# Residue replacements in a minibinder against a DUF4123 protein

The target was a DUF4123 domain-containing protein from Xanthomonas oryzae.

Target sequence: MRYYAVIDSAQRPHFHERLDRLGAAYCSLFDQQAEESLTEIAPLLVACDRADPTSRLALELERLGAAKPAVSYIGSALPMQDLACHFRAFHLVKVPAEQGERDMLLRWYDTRILPVWLQLLTAEQKAVFTAGIEQWHYFDRFGDVQPLPLPGPLAAGL

Starting binder sequence: GRIVVHLSREKTIKFLEDSAKYLKKNGDLEDAKIVEKITKAYKKGEEPFPKPSKDIPNGFFLKLLN

Every structure and change in binding described here was predicted by computation, and none was measured.

## Phe49Tyr

Computed binding went down sharply with Phe49Tyr. Either ring rested against target Met104, but binder Leu7, Phe15 and Glu47 lost packing with target Trp117, Leu106 and Ala97, respectively, while binder Pro57 gained contacts. The added hydroxyl may have been awkward to accommodate, though the local contacts did not explain the drop.

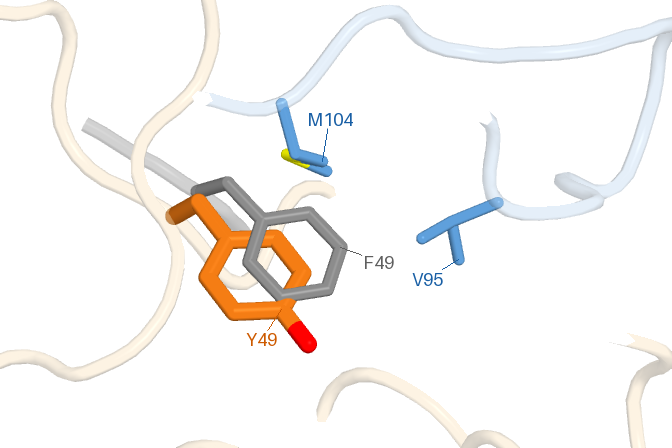
Phe49Tyr near target Val95 and Met104, with the old side chain in gray, the new one in orange and target residues in blue. These views use one predicted model apiece and draw its polar contacts as dashes; the text counts only contacts that most of the models share.

## His6Phe, Leu7Gln and Asp31Glu

Together, His6Phe, Leu7Gln and Asp31Glu sent computed binding far down, and the candidate had no reliable pose. In the incumbent (the best design so far), His6 hydrogen-bonded to target Glu101, Leu7 lay against target Val93 and Trp117, and Asp31 formed a salt bridge with target Arg112. Any of the replacements could have been responsible.

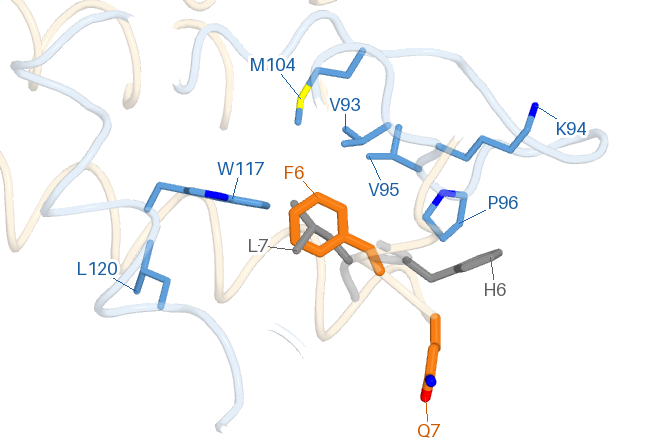
His6Phe and Leu7Gln near target Val93, Lys94 and Trp117.

## Leu7Gln, Tyr42Trp and Leu62Pro

Computed binding also fell steeply with Leu7Gln, Tyr42Trp and Leu62Pro, leaving the pose uncertain. Besides making position 7 polar, this candidate enlarged Tyr42, which had covered target Val95 and Pro96. It also put proline, which lacks a backbone NH, in the strand where Leu62 had met target Met104 and Leu106. These effects could not be separated.

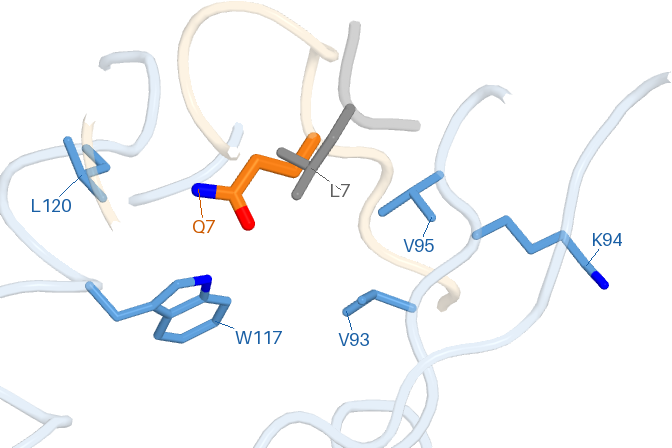
Leu7Gln near target Val93, Lys94 and Trp117.

## Asn26Thr

With Asn26Thr, computed binding went up. In the binder's first helix, Asn26 had made a backbone hydrogen bond to target Arg141, whereas threonine packed against both Arg141 and Phe142. Its methyl group probably suited the aromatic ring and the nonpolar stem of the arginine. This candidate became the incumbent.

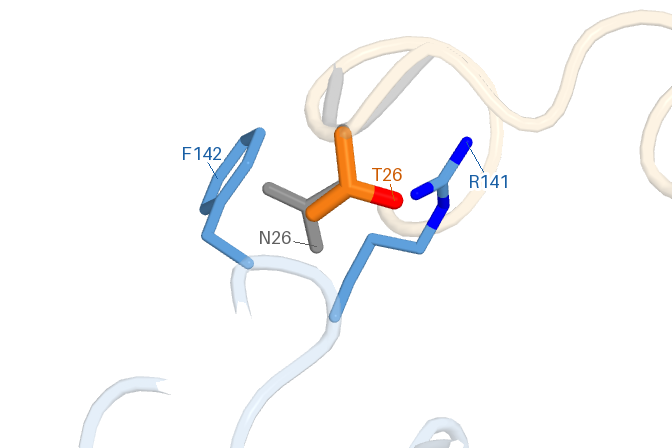
Asn26Thr beside target Arg141 and Phe142.

## Lys14Val

Lys14Val lowered computed binding. Lysine had reached from the first helix to target Leu120, which valine only grazed, and new contacts at binder Val4 and Phe60 did not compensate. Lysine's long carbon chain apparently offered reach that a shorter hydrophobic residue could not match.

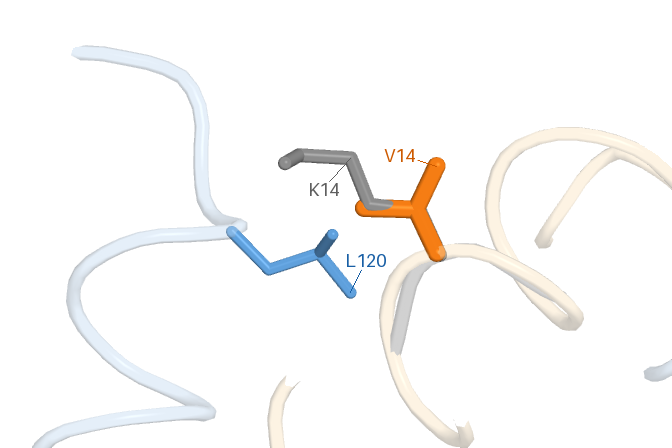
Lys14Val beside target Leu120.

## Phe15Pro

A large fall in computed binding followed Phe15Pro, and the binder could not be placed with confidence. Phe15 had sat among target Leu106, Val116, Trp117 and Leu120. Proline removed the ring from this hydrophobic patch and may also have distorted the first helix.

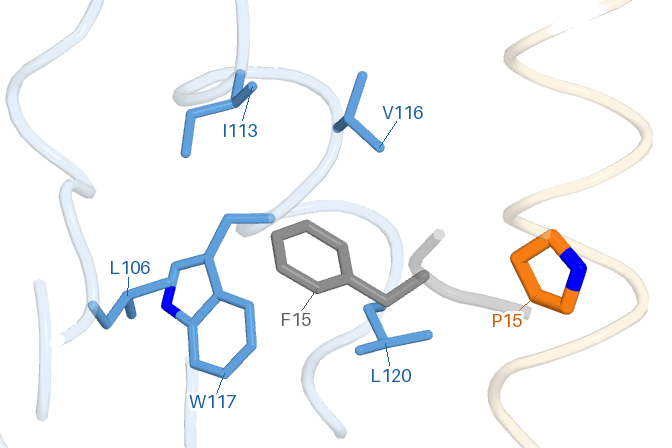
Phe15Pro, laid onto the earlier design's pose, among target Leu106, Ile113, Val116, Trp117 and Leu120.

## Ile3Arg, Phe15Met and Ser53Val

The candidate carrying Ile3Arg, Phe15Met and Ser53Val went far down in computed binding and had no dependable pose. Ile3 had packed against target Phe90 and Val128, while Ser53 had only brushed target Leu38 and Ile41. A charge at the nonpolar position 3 or the missing ring at 15 was plausibly harmful, but neither was isolated.

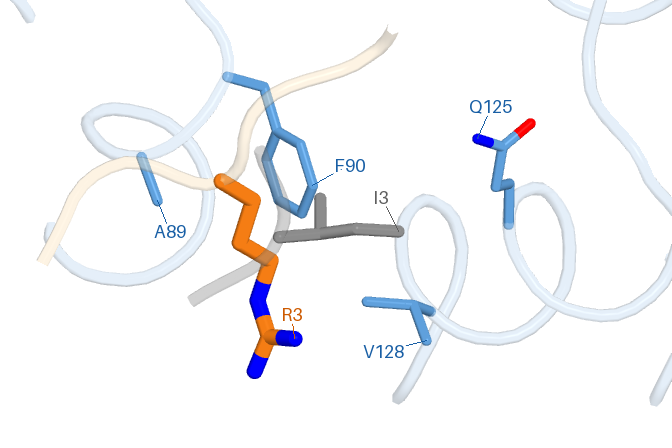
Ile3Arg near target Phe90 and Val128.

## Phe15Val

On its own, Phe15Val drove computed binding down heavily, again without a trustworthy pose. Valine is hydrophobic but small, and fits helices poorly. Alongside the proline and methionine results, this suggested that the patch around target Trp117 called for a broad side chain like phenylalanine.

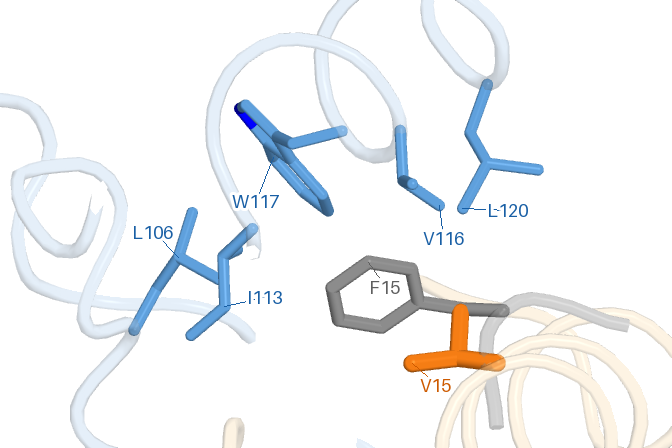
Phe15Val among target Leu106, Val116, Trp117 and Leu120.

## Asp28Glu, Tyr42Phe and Leu62Arg

Computed binding dropped a long way with Asp28Glu, Tyr42Phe and Leu62Arg, and no convincing pose emerged. The candidate lengthened the acid paired with target Arg141, removed the hydroxyl from the tyrosine that hydrogen-bonded to target Pro96, and brought a charge to target Met104 and Leu106. The cost of each remained unknown.

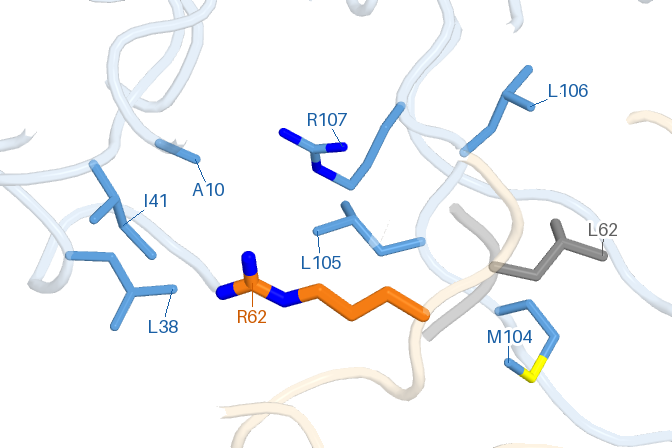
Leu62Arg near target Met104, Leu105, Leu106 and Arg107.

## Tyr42Leu

Tyr42Leu took computed binding down substantially. Tyrosine had packed against target Val95 and Pro96 and hydrogen-bonded to the Pro96 backbone, but leucine made no consistent target contact. Binder Lys11, Glu47 and Pro52 lost interactions too. Tyrosine's particular reach and hydroxyl probably mattered, which also fit the earlier tryptophan and phenylalanine candidates.

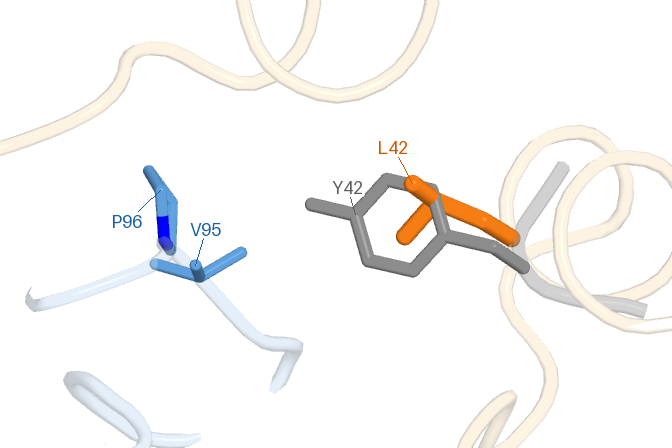
Tyr42Leu beside target Val95 and Pro96.

## Leu7Trp

Computed binding went down markedly with Leu7Trp. The new residue kept the backbone hydrogen bond with target Lys94 and the packing on Val93, but touched Leu106 instead of Trp117. Binder Ile3 and Val5 lost their holds on target Val128 and Trp117, so the bulky ring may have dislodged the neighboring stretch.

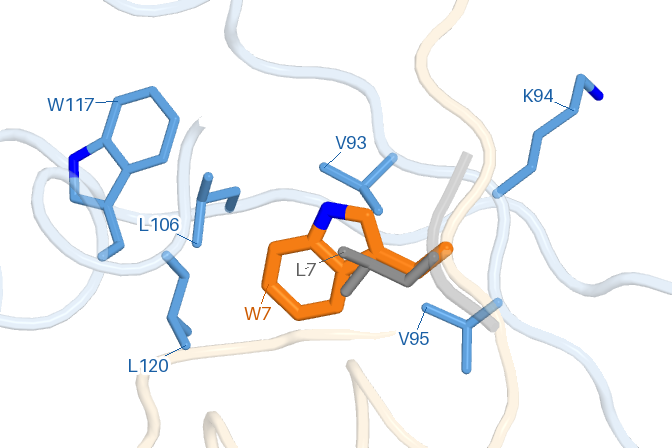
Leu7Trp among target Val93, Lys94, Leu106 and Trp117.

## Ile3Met, Asp18Ser and Phe61Tyr

Ile3Met, Asp18Ser and Phe61Tyr jointly brought computed binding down. Met3 kept target Val128 but lost Phe90, and position 18 scarcely reached target Val116 before or after. Tyr61 gave up phenylalanine's packing on target Ile113 and its backbone hydrogen bond with Arg107. The loss could not be assigned to one replacement.

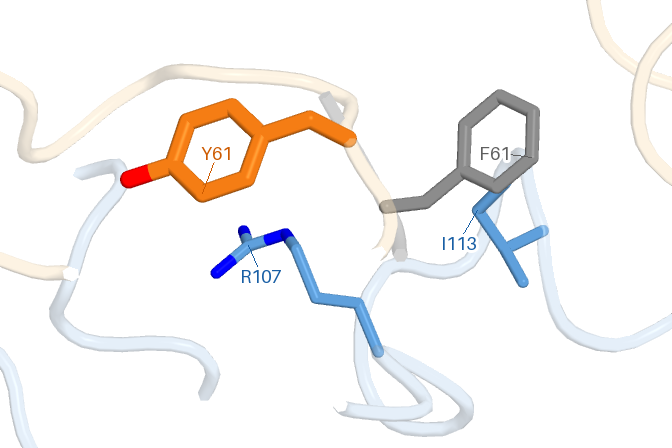
Phe61Tyr near target Arg107 and Ile113.

## Lys11Glu, Asp28Glu and Leu64Met

With Lys11Glu, Asp28Glu and Leu64Met, computed binding went far down. Glu28 added a salt bridge with target Arg112 to the one with Arg141, and Met64 kept leucine's contacts with target Arg102 and Met104. Glu11, however, lost lysine's hydrogen bond to the target Leu120 backbone and most of its packing there. Glutamate cannot donate that bond, making it a plausible but unproven cause.

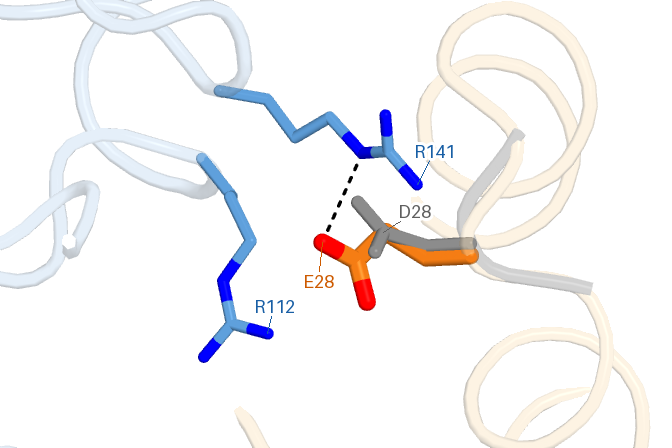
Asp28Glu beside target Arg112 and Arg141.

## Phe61Lys

Computed binding stayed roughly level with Phe61Lys, and the incumbent was kept. Lysine lost the contacts with target Arg107 and Ile113, and binder residues 62 to 64 also shed interactions. Meanwhile, binder Val5 gained target Phe90 and Val93, and binder Leu7 gained target Leu120. These gains may have offset the losses.

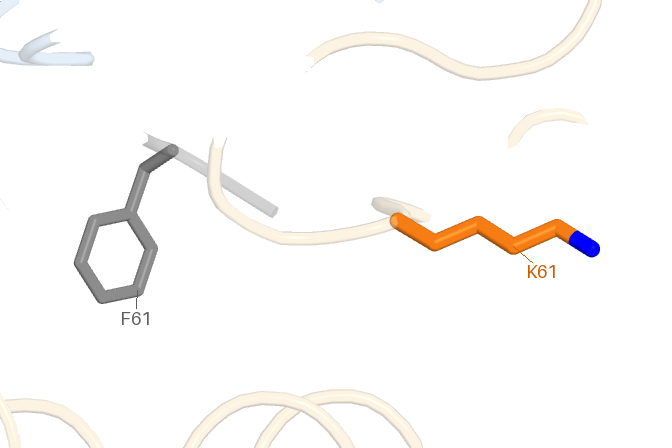
Phe61Lys, with the old binder laid onto the new pose and no target residue close enough to be drawn.

## Thr12Val, Phe49Ile and Lys54Asp

A steep decline in computed binding came with Thr12Val, Phe49Ile and Lys54Asp. Val12 still met target Val95 and Ile49 still met target Met104, while position 54 lost its faint contact with target Leu38, Glu40 and Ile41. Binder Tyr42 no longer packed on target Val95 and Pro96, an indirect loss that may have mattered but could not be traced to one replacement.

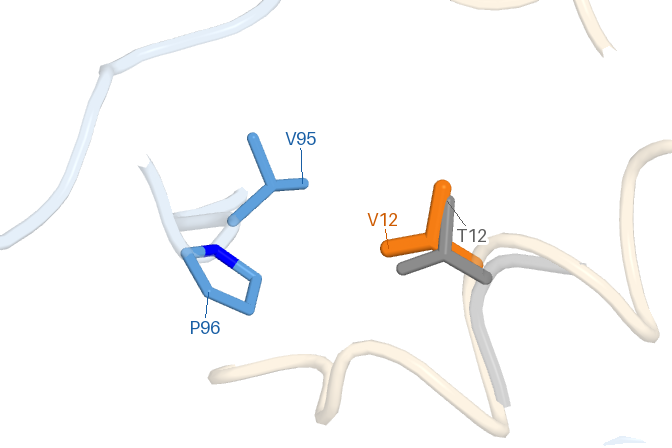
Thr12Val beside target Val95 and Pro96.

## Tyr22Lys

Tyr22Lys pushed computed binding down sharply. Tyrosine had lain against target Arg112 and Val116, but lysine kept only Val116. The pose shifted, and binder Pro52 and Phe61 lost contacts. An aromatic ring can stack against arginine, whereas lysine's positive charge was probably unwelcome beside it.

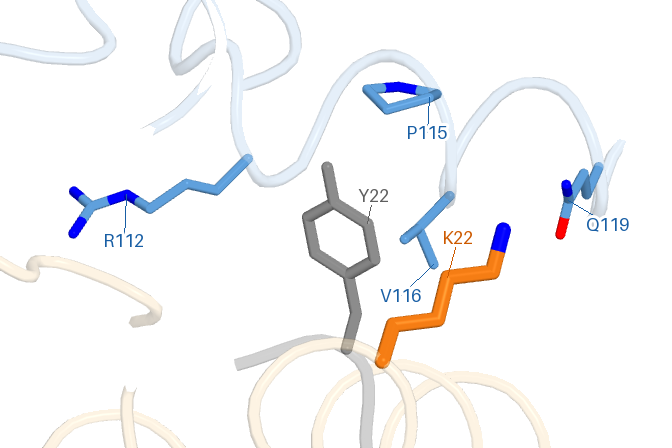
Tyr22Lys near target Arg112, Pro115 and Val116.

## Val5Phe, Pro52Leu and Lys63Ile

Computed binding went up with Val5Phe, Pro52Leu and Lys63Ile, and this candidate became the incumbent. Val5 had packed only on target Trp117, while phenylalanine also reached Phe90, Leu121 and Gln125, retaining the backbone bond with Lys94. Position 52 moved from target Leu105 to Glu35 and Leu38. Ile63 kept its backbone bond with target Leu105, added packing on Leu105 and Arg107, and removed a positive charge near that arginine. Broader nonpolar contact probably helped, although no replacement could be credited alone.

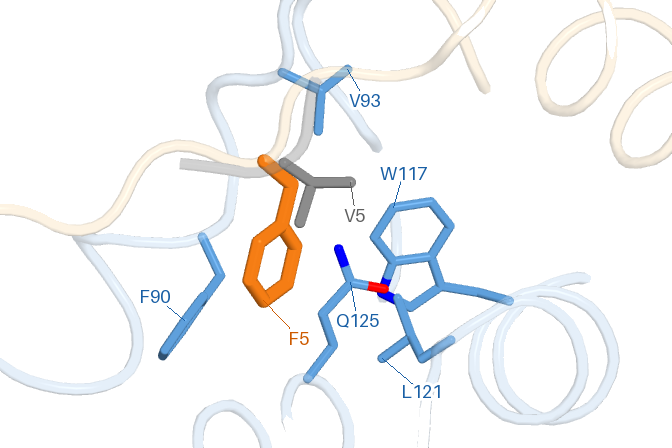
Val5Phe among target Phe90, Trp117, Leu121 and Gln125.

## Glu47Phe

Glu47Phe left computed binding essentially unchanged, so the incumbent stayed. Phenylalanine kept the packing on target Ala97 and Arg102 and added Val95 and Met104, but gave up the salt bridge with Arg102. Binder Lys11 also lost packing on target Leu120. The extra surface apparently just balanced what was lost.

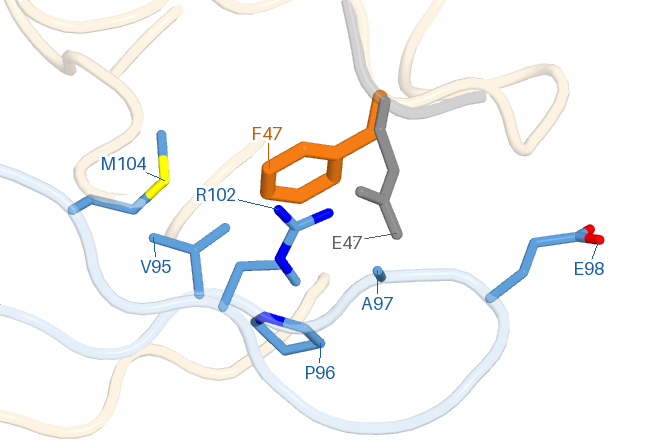
Glu47Phe near target Val95, Ala97, Arg102 and Met104.

## The final design and the target's preferences

The best design carried Val5Phe, Asn26Thr, Pro52Leu and Lys63Ile. Its computed binding was far above that of the starting binder, and its interface was predicted with confidence.

Final binder sequence: GRIVFHLSREKTIKFLEDSAKYLKKTGDLEDAKIVEKITKAYKKGEEPFPKLSKDIPNGFFLILLN

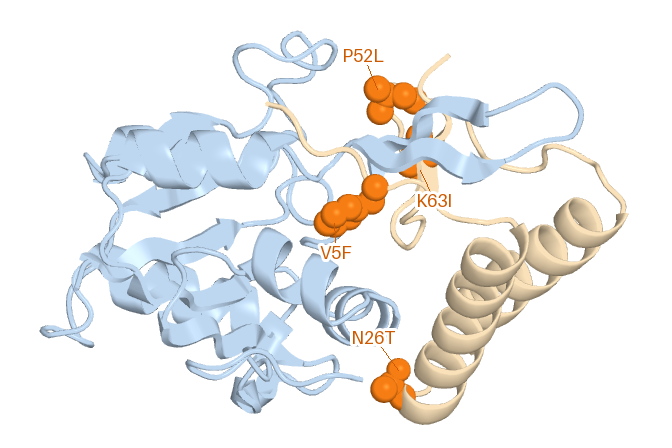
The final complex, with the target in pale blue, the binder in pale orange and side chains that differ from the start as orange spheres.

The predictions favored fitted hydrophobic side chains around target Trp117: phenylalanine at binder position 15, leucine at 7 and, as part of a combined change, phenylalanine at 5. Backbone hydrogen bonds tied binder residues 5 and 7 to target Lys94, and binder residues 61, 63 and 65 to target Arg107, Leu105 and Asp103. Binder Tyr42 suited target Val95 and Pro96, Phe49 suited target Met104, and the long lysines at 11 and 14 reached target Leu120.

Around target Arg112, Arg141 and Phe142, the favored arrangement was binder Tyr22 and Thr26 for packing, with Asp28 and Asp31 supplying salt bridges. Nonpolar residues at binder positions 52 and 63 accompanied a computed gain, while 47 and 61 each tolerated a very different side chain.

The predictions argued against shrinking binder residues 14, 15 or 42, crowding position 7, adding a hydroxyl at 49, or placing a positive charge at 22 beside target Arg112.